The target was a DUF2958 domain-containing protein from Candidatus Sulfurimonas baltica.

Target sequence: MKLMTEELKKQFPKLGATDGQPMRERVVYAKFFDPSGSWTWYAFEFDTKDEFFGLVDGFEKELGSFSLREMQSVKGPFGLGIERDLYFGQPKVGDIKRLAEWLKDWEDAEKRYG

Starting antibody Fv: VH: QVQLQESGPGLVKPSETLSLTCTVSGFSARRSSVHWVRQAPGKGLEWLGVIFTSGTTTYNTPFTSRLTISVDTSKNQFSLKLSSVTAADTAVYYCARPIVMVLQHWGQGTLVTVSS VL: EIVLTQSPDFQSVTPKEKVTITCRASQSVNSYLHWYQQKPDQSPKLLIKHASVLESGIPSRFSGSGSGTDFTLTINSLEAEDAATYYCQQFNSLPFTFGQGTKLEIK

In silico complex, binder last:
Amino acid sequence: MKLMTEELKKQFPKLGATDGQPMRERVVYAKFFDPSGSWTWYAFEFDTKDEFFGLVDGFEKELGSFSLREMQSVKGPFGLGIERDLYFGQPKVGDIKRLAEWLKDWEDAEKRYG
Amino acid sequence: QVQLQESGPGLVKPSETLSLTCTVSGFSARRSSVHWVRQAPGKGLEWLGVIFTSGTTTYNTPFTSRLTISVDTSKNQFSLKLSSVTAADTAVYYCARPIVMVLQHWGQGTLVTVSS
Amino acid sequence: EIVLTQSPDFQSVTPKEKVTITCRASQSVNSYLHWYQQKPDQSPKLLIKHASVLESGIPSRFSGSGSGTDFTLTINSLEAEDAATYYCQQFNSLPFTFGQGTKLEIK
Repeated sequence: MKLMTEELKKQFPKLGATDGQPMRERVVYAKFFDPSGSWTWYAFEFDTKDEFFGLVDGFEKELGSFSLREMQSVKGPFGLGIERDLYFGQPKVGDIKRLAEWLKDWEDAEKRYG
Repeated sequence: QVQLQESGPGLVKPSETLSLTCTVSGFSARRSSVHWVRQAPGKGLEWLGVIFTSGTTTYNTPFTSRLTISVDTSKNQFSLKLSSVTAADTAVYYCARPIVMVLQHWGQGTLVTVSS
Repeated sequence: EIVLTQSPDFQSVTPKEKVTITCRASQSVNSYLHWYQQKPDQSPKLLIKHASVLESGIPSRFSGSGSGTDFTLTINSLEAEDAATYYCQQFNSLPFTFGQGTKLEIK
């Protein structure tokens, strides 16, 4: 499974570019997931080499950095690795049903901290 | 050029509150969680807790009644407060930033001694 | 809480020898186990991530293996500079935990 293609790479804004955008308006350019676990990565930014920035859905849903090479090297049970969701498209965070509750909490917190 | 730097008083009296600051640069406190880890002299590493980007915190079980981790995103600073300290709380305290569930970037650590 | 038990606690080693350190988890951590190297008066340095992925800049004599509950760090031809304390750490479940450490000294 190819996690990144030259075509996809060109679509990402650079690291830092989504700072200041309303969270609901941020575009998820790629979704990665561990098919043998519950981890999901929603990527907003990529440095064209290795580093993404986005939403990590693991213990909590949180913003963070993650690495292309690390995801490519993960080996799960039965030899399964991290996959890219080929049917996900590139929705805005506000259009992702699974993230709706998190987004509400995030926006409420943003109002308190500015 | 991600950097984390711990700072604090170095010496704290028993029963008082230990207060530390972790100042970060090369990333925004709005964009990453931060974890705290300590190490008593000659001992191993002990995970204390984390503050997530949501503001949610999780603390290691022995510390749930005494530990507060917080963030001031406008100052790019994280803070740790540990109340009712004893000599057993003497340690080097580290803040650390994760990448892909790995504590990738560590501060240099700051020694806090609890002594009368 | 997941307990990580390292073996051995201490080992005195000769340069060029192969060294094996084990870490056993009290329950499965899948591949979310990492290895750190710590030299005296320094912060921990990431060595191996996700059980087997060598961190950038780490010499190829280091390798890691395992999944689930049993993990191994191997140094295939020990160098004097590898004298340090090694910790495994799980990132699978809160609270995150470290092994007790394995100290390697040069004979």

All structures were modeled, and every effect on binding was estimated from them without experimental testing.

The first candidate combined H:F52→M + L:F91→W (H: and L: mark the binder's heavy and light chains, each numbered sequentially; target residues have no prefix). H:F52 had rested against E60 and E62, while L:F91 grazed F59. The pair was predicted to be tolerated without benefit, so the starting design remained the incumbent. Both new side chains packed against F59, but H:I99 lost F66, possibly offsetting that gain.

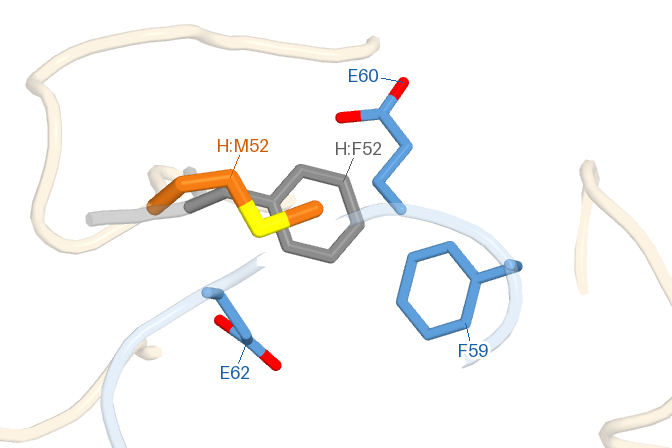
H:F52→M beside target F59, E60 and E62, with the old side chain gray, the new one orange and target residues blue. Each close-up shows one of several predicted models, with close polar atoms joined by dashes; the discussion ignores those that don't recur across predictions.

H:R31→S + H:S32→N replaced an arginine that formed salt bridges with D19 and E45 and leaned on F53, along with a serine that brushed L63. Predicted affinity decreased sharply. No reliable pose emerged, although losing the positive charge facing two acidic residues was a plausible cause.

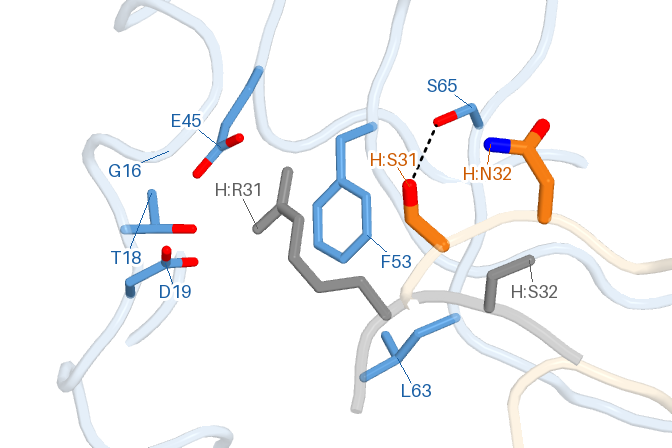
H:R31→S + H:S32→N near target D19, E45, F53 and L63.

In L:S31→T + L:K49→A, the serine had lightly touched V74 and K75, and the framework lysine had lain against E70 in a salt bridge. This candidate ranked higher and became the incumbent. L:T31 skimmed K75, G76 and P77, and L:A49 made no stable contact. The benefit may have been indirect, since L:V53 gained packing against V74 and the L:L54 backbone a hydrogen bond to R69.

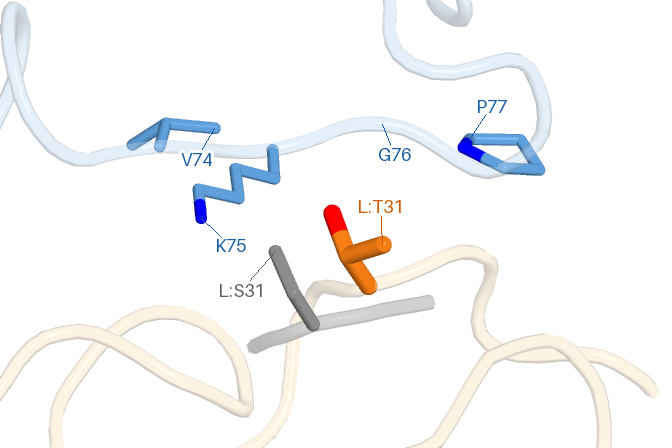
L:S31→T alongside target V74, K75, G76 and P77.

H:I99→S + L:V53→H altered two hydrophobic contacts, the first with S65 and F66, the second with E70, S73 and V74. Predicted affinity was essentially unchanged, and the incumbent stayed. H:S99 hydrogen-bonded to E70 and L:H53 to S73, but bonds to S65 and R69 disappeared elsewhere, suggesting an even trade.

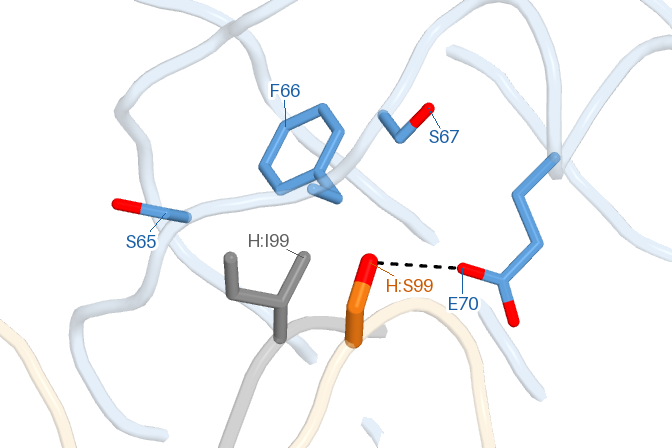
H:I99→S with target S65, F66, S67 and E70.

Next came H:R31→N + L:V53→A, at the arginine bridging D19 and E45 and the valine covering E70, S73 and V74. The candidate ranked lower. H:N31 kept the F53 contact but neither salt bridge, and L:A53 only grazed R69 and S73. The missing charge was again a likely cause, though the two mutations were not separated.

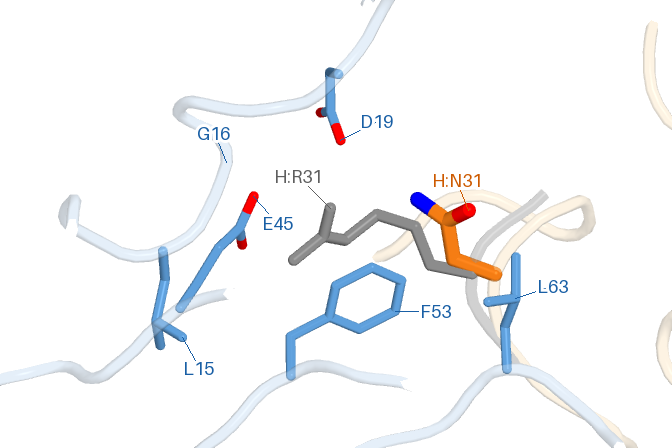
H:R31→N among target D19, E45 and F53.

H:S32→N + L:A49→K changed a serine at the edge of L63 and an alanine with no stable partner. The combination was predicted to be advantageous and was carried forward. The restored lysine recovered its E70 salt bridge, while H:N32 merely brushed S65. Nearby, H:R31 gained a backbone-to-backbone hydrogen bond with S65 and H:T53 bonded to E62, as H:R97 and H:S33 lost their bonds to those residues. Either the charge pair or this rearrangement could have helped.

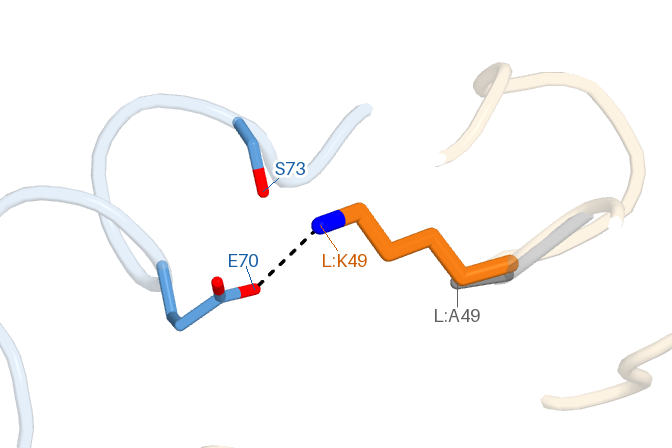
L:A49→K near target E70 and S73, with the old binder superimposed on the new pose.

Before H:Q104→L + L:V53→A, the glutamine had scarcely reached E70, and the valine had come to rest against K75. Predicted affinity increased, making this the incumbent. H:L104 packed against E70, perhaps along the nonpolar stem of the glutamate, while L:A53 only skimmed S73. The presence of L:V53→A here also pointed to H:R31→N as the likelier liability in their earlier pairing.

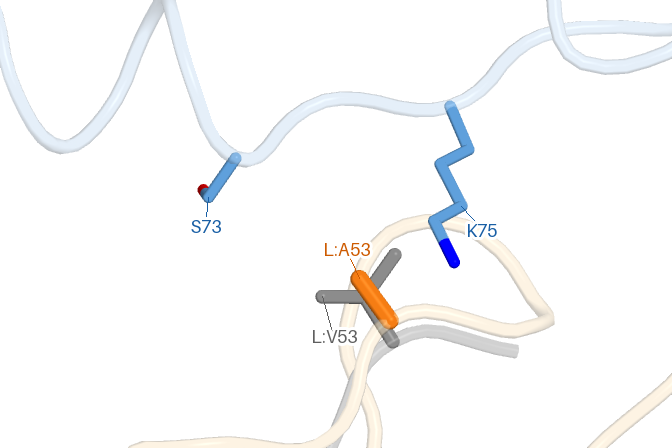
L:V53→A beside target S73 and K75.

H:T53→N + L:S93→Q replaced a threonine that hydrogen-bonded to E62 and the L63 backbone while packing against L63, plus a serine marginally touching F59. The pair was predicted to be strongly damaging. H:N53 kept the L63 interactions but not those with E62, and H:S54 lost its bond to E60. L:Q93 found no steady partner. Polarity alone seemed insufficient at H:53, where threonine's shape may have positioned the loop.

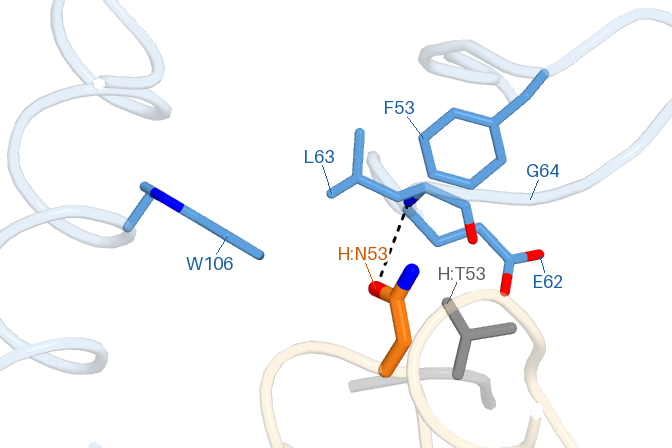
H:T53→N with target F53, E62, L63 and G64.

H:T53→F + L:F91→E changed the same threonine at E62 and L63, together with a ring that by then lay against W39 and F59. This candidate ranked far lower. The binder could not be placed with confidence, so contacts offered no explanation. Losing a hydrogen-bonding hydroxyl and putting a charge beside aromatic residues were both plausible costs.

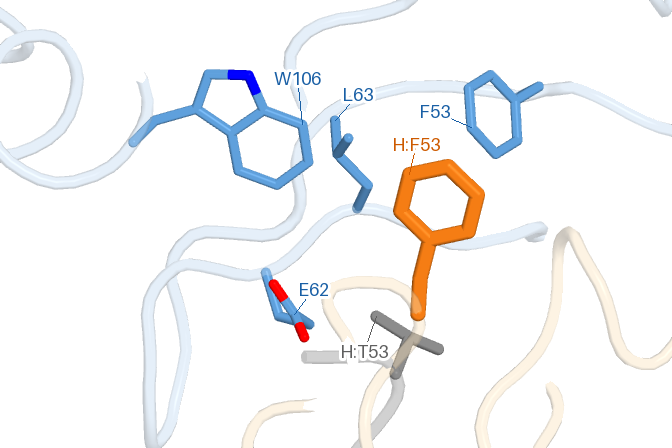
H:T53→F near target F53, E62, L63 and W106.

With L:H50→W + L:A53→S, the outgoing histidine had packed against V74 and the alanine had brushed S73. A large decrease in predicted affinity followed. Yet L:W50 reached W39, W41 and V74, and L:S53 bonded to the backbone of S73 and K75. Across the interface, H:T53 lost its E62 bonds and H:R31 its backbone pairing with S65, suggesting that accommodating the new side chains shifted the heavy chain.

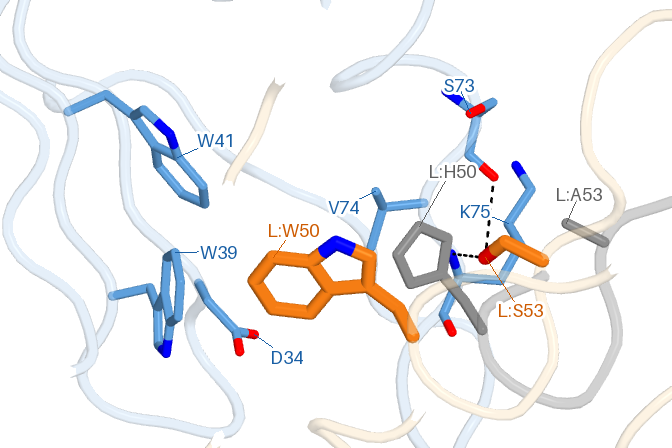
L:H50→W + L:A53→S among target W39, W41, S73, V74 and K75.

H:S33→R + H:F52→L exchanged a serine grazing E62 and a phenylalanine spanning F59, E60 and E62. The result ranked far below the incumbent. The arginine formed no salt bridge despite lying near E62, and H:L52 no longer reached F59. Hydrogen bonds to E60 and S65 also vanished, so the pair may have unseated the neighboring loops.

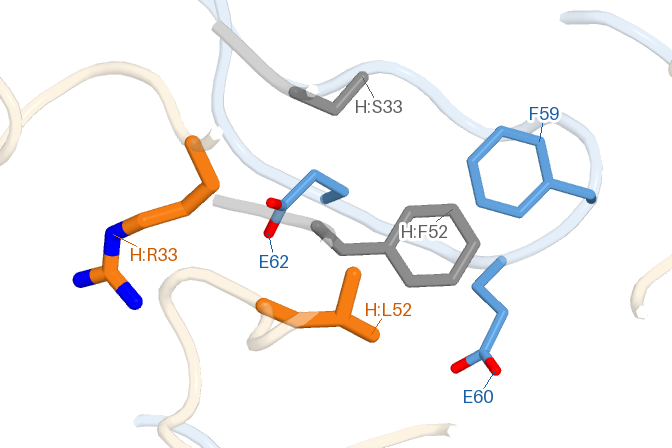
H:S33→R + H:F52→L facing target F59, E60 and E62.

H:F52→L + L:N30→R again removed the ring over F59, E60 and E62, this time with an asparagine bonded to the S36 backbone. The change was predicted to be damaging. L:R30 only brushed S36 and G37. Once more the leucine missed F59 and H:S54 lost E60, which suggested that leucine fitted H:52 poorly, although the longer, flexible methionine had been tolerated in an earlier pairing.

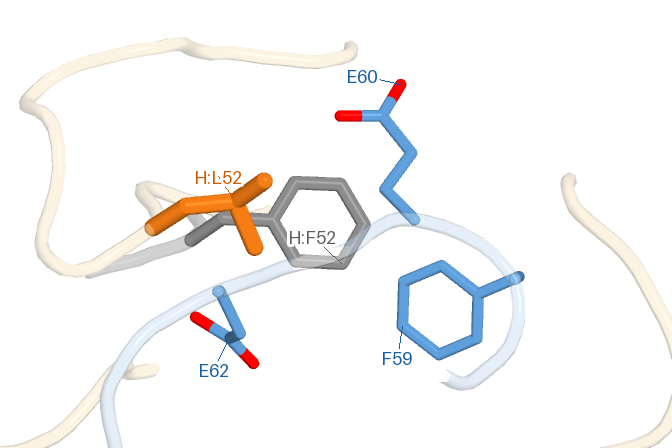
H:F52→L against target F59, E60 and E62.

In H:R31→M + L:F96→Y, the arginine had engaged D19, E45, F53 and the S65 backbone, and the phenylalanine had touched F59. Predicted affinity decreased steeply. H:M31 retained only F53, consistent with a need for charge as well as length. L:Y96 still met F59, but L:F91 lost W39 and F59, so either mutation could have contributed.

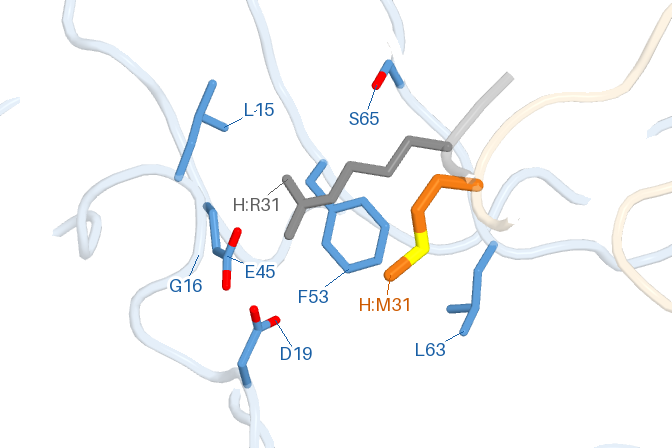
H:R31→M with target D19, E45, F53 and S65.

H:S54→G + L:N92→G removed a hydroxyl bonded to E60 and an amide at the fringe of F59. The pair ranked much lower. H:G54 had no stable contact, while L:G92 still skimmed F59. H:R97 gained interactions with E51 and S65, but H:R31, H:F52 and H:T53 all lost contacts, perhaps because glycine made the loops more flexible.

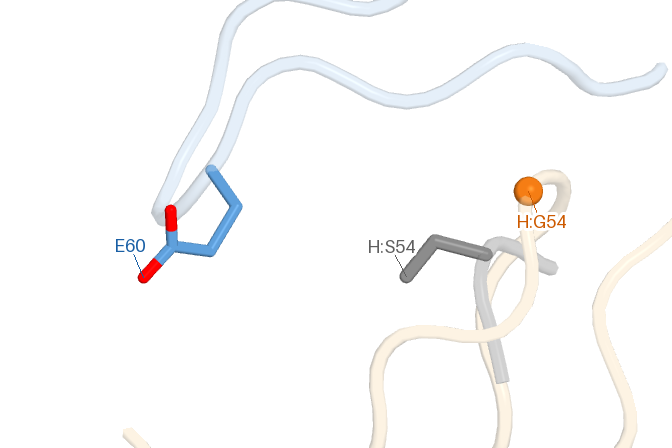
H:S54→G beside target E60.

H:S54→F + L:S93→G replaced the serine bonded to E60 and the one grazing F59. This was predicted to be severely damaging. H:F54 reached D105, W106 and A109, and L:G93 remained marginal. The new packing apparently could not repay the loss of the E60 bond, the H:T53 bonds to E62 and the H:R31 pairing with S65.

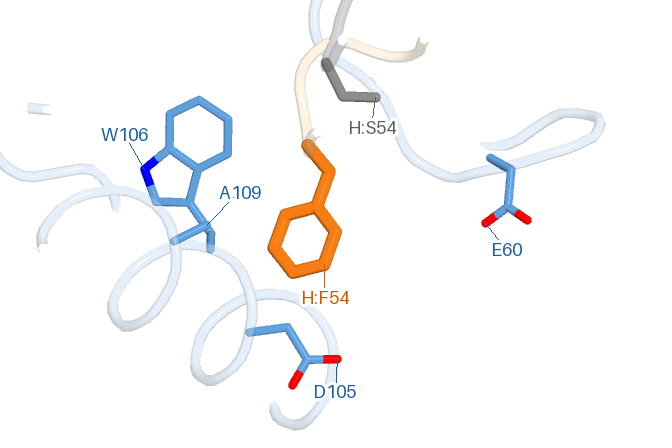
H:S54→F near target E60, D105, W106 and A109.

The best design overall was the seventh candidate, which ranked far higher than the start and had a confidently modeled interface. It carried H:S32→N + H:Q104→L + L:S31→T + L:V53→A, with L:K49 removed and then restored.

Final sequence: VH: QVQLQESGPGLVKPSETLSLTCTVSGFSARRNSVHWVRQAPGKGLEWLGVIFTSGTTTYNTPFTSRLTISVDTSKNQFSLKLSSVTAADTAVYYCARPIVMVLLHWGQGTLVTVSS VL: EIVLTQSPDFQSVTPKEKVTITCRASQSVNTYLHWYQQKPDQSPKLLIKHASALESGIPSRFSGSGSGTDFTLTINSLEAEDAATYYCQQFNSLPFTFGQGTKLEIK

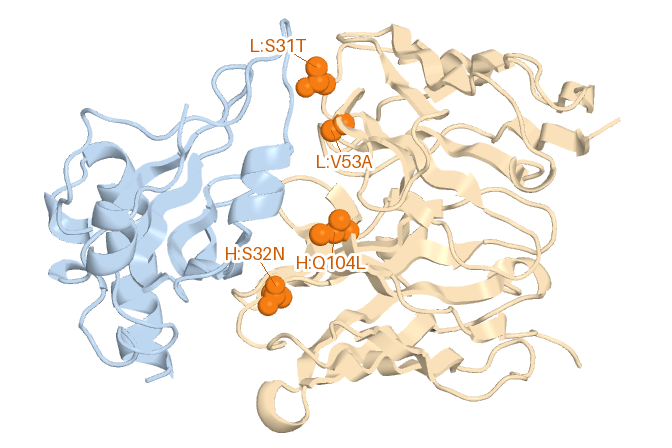
The final complex, with the target pale blue, the binder pale orange and side chains differing from the start as orange spheres.

Taken together, the predictions favored arginine at H:31 facing D19 and E45, phenylalanine at H:52 across F59, E60 and E62, and small hydroxyl side chains at H:53 and H:54 for bonding to E62, L63 and E60. Around E70, the preferred design had lysine at L:49 and leucine at H:104. Its hydrophobic contacts included H:V100 and H:M101 against W39, W41, M71 and V74, and L:F91, L:L94 and L:F96 around F59, while alanine sufficed at L:53.

The predictions disfavored candidates that neutralized H:31, put leucine at H:52, replaced the hydroxyls at H:53 or H:54, or introduced tryptophan at L:50 or glutamate at L:91. Because mutations came in pairs, these assignments remained inferences. Extra contacts did not pay when the heavy chain's hydrogen bonds along E60 to S65 were eroded in exchange.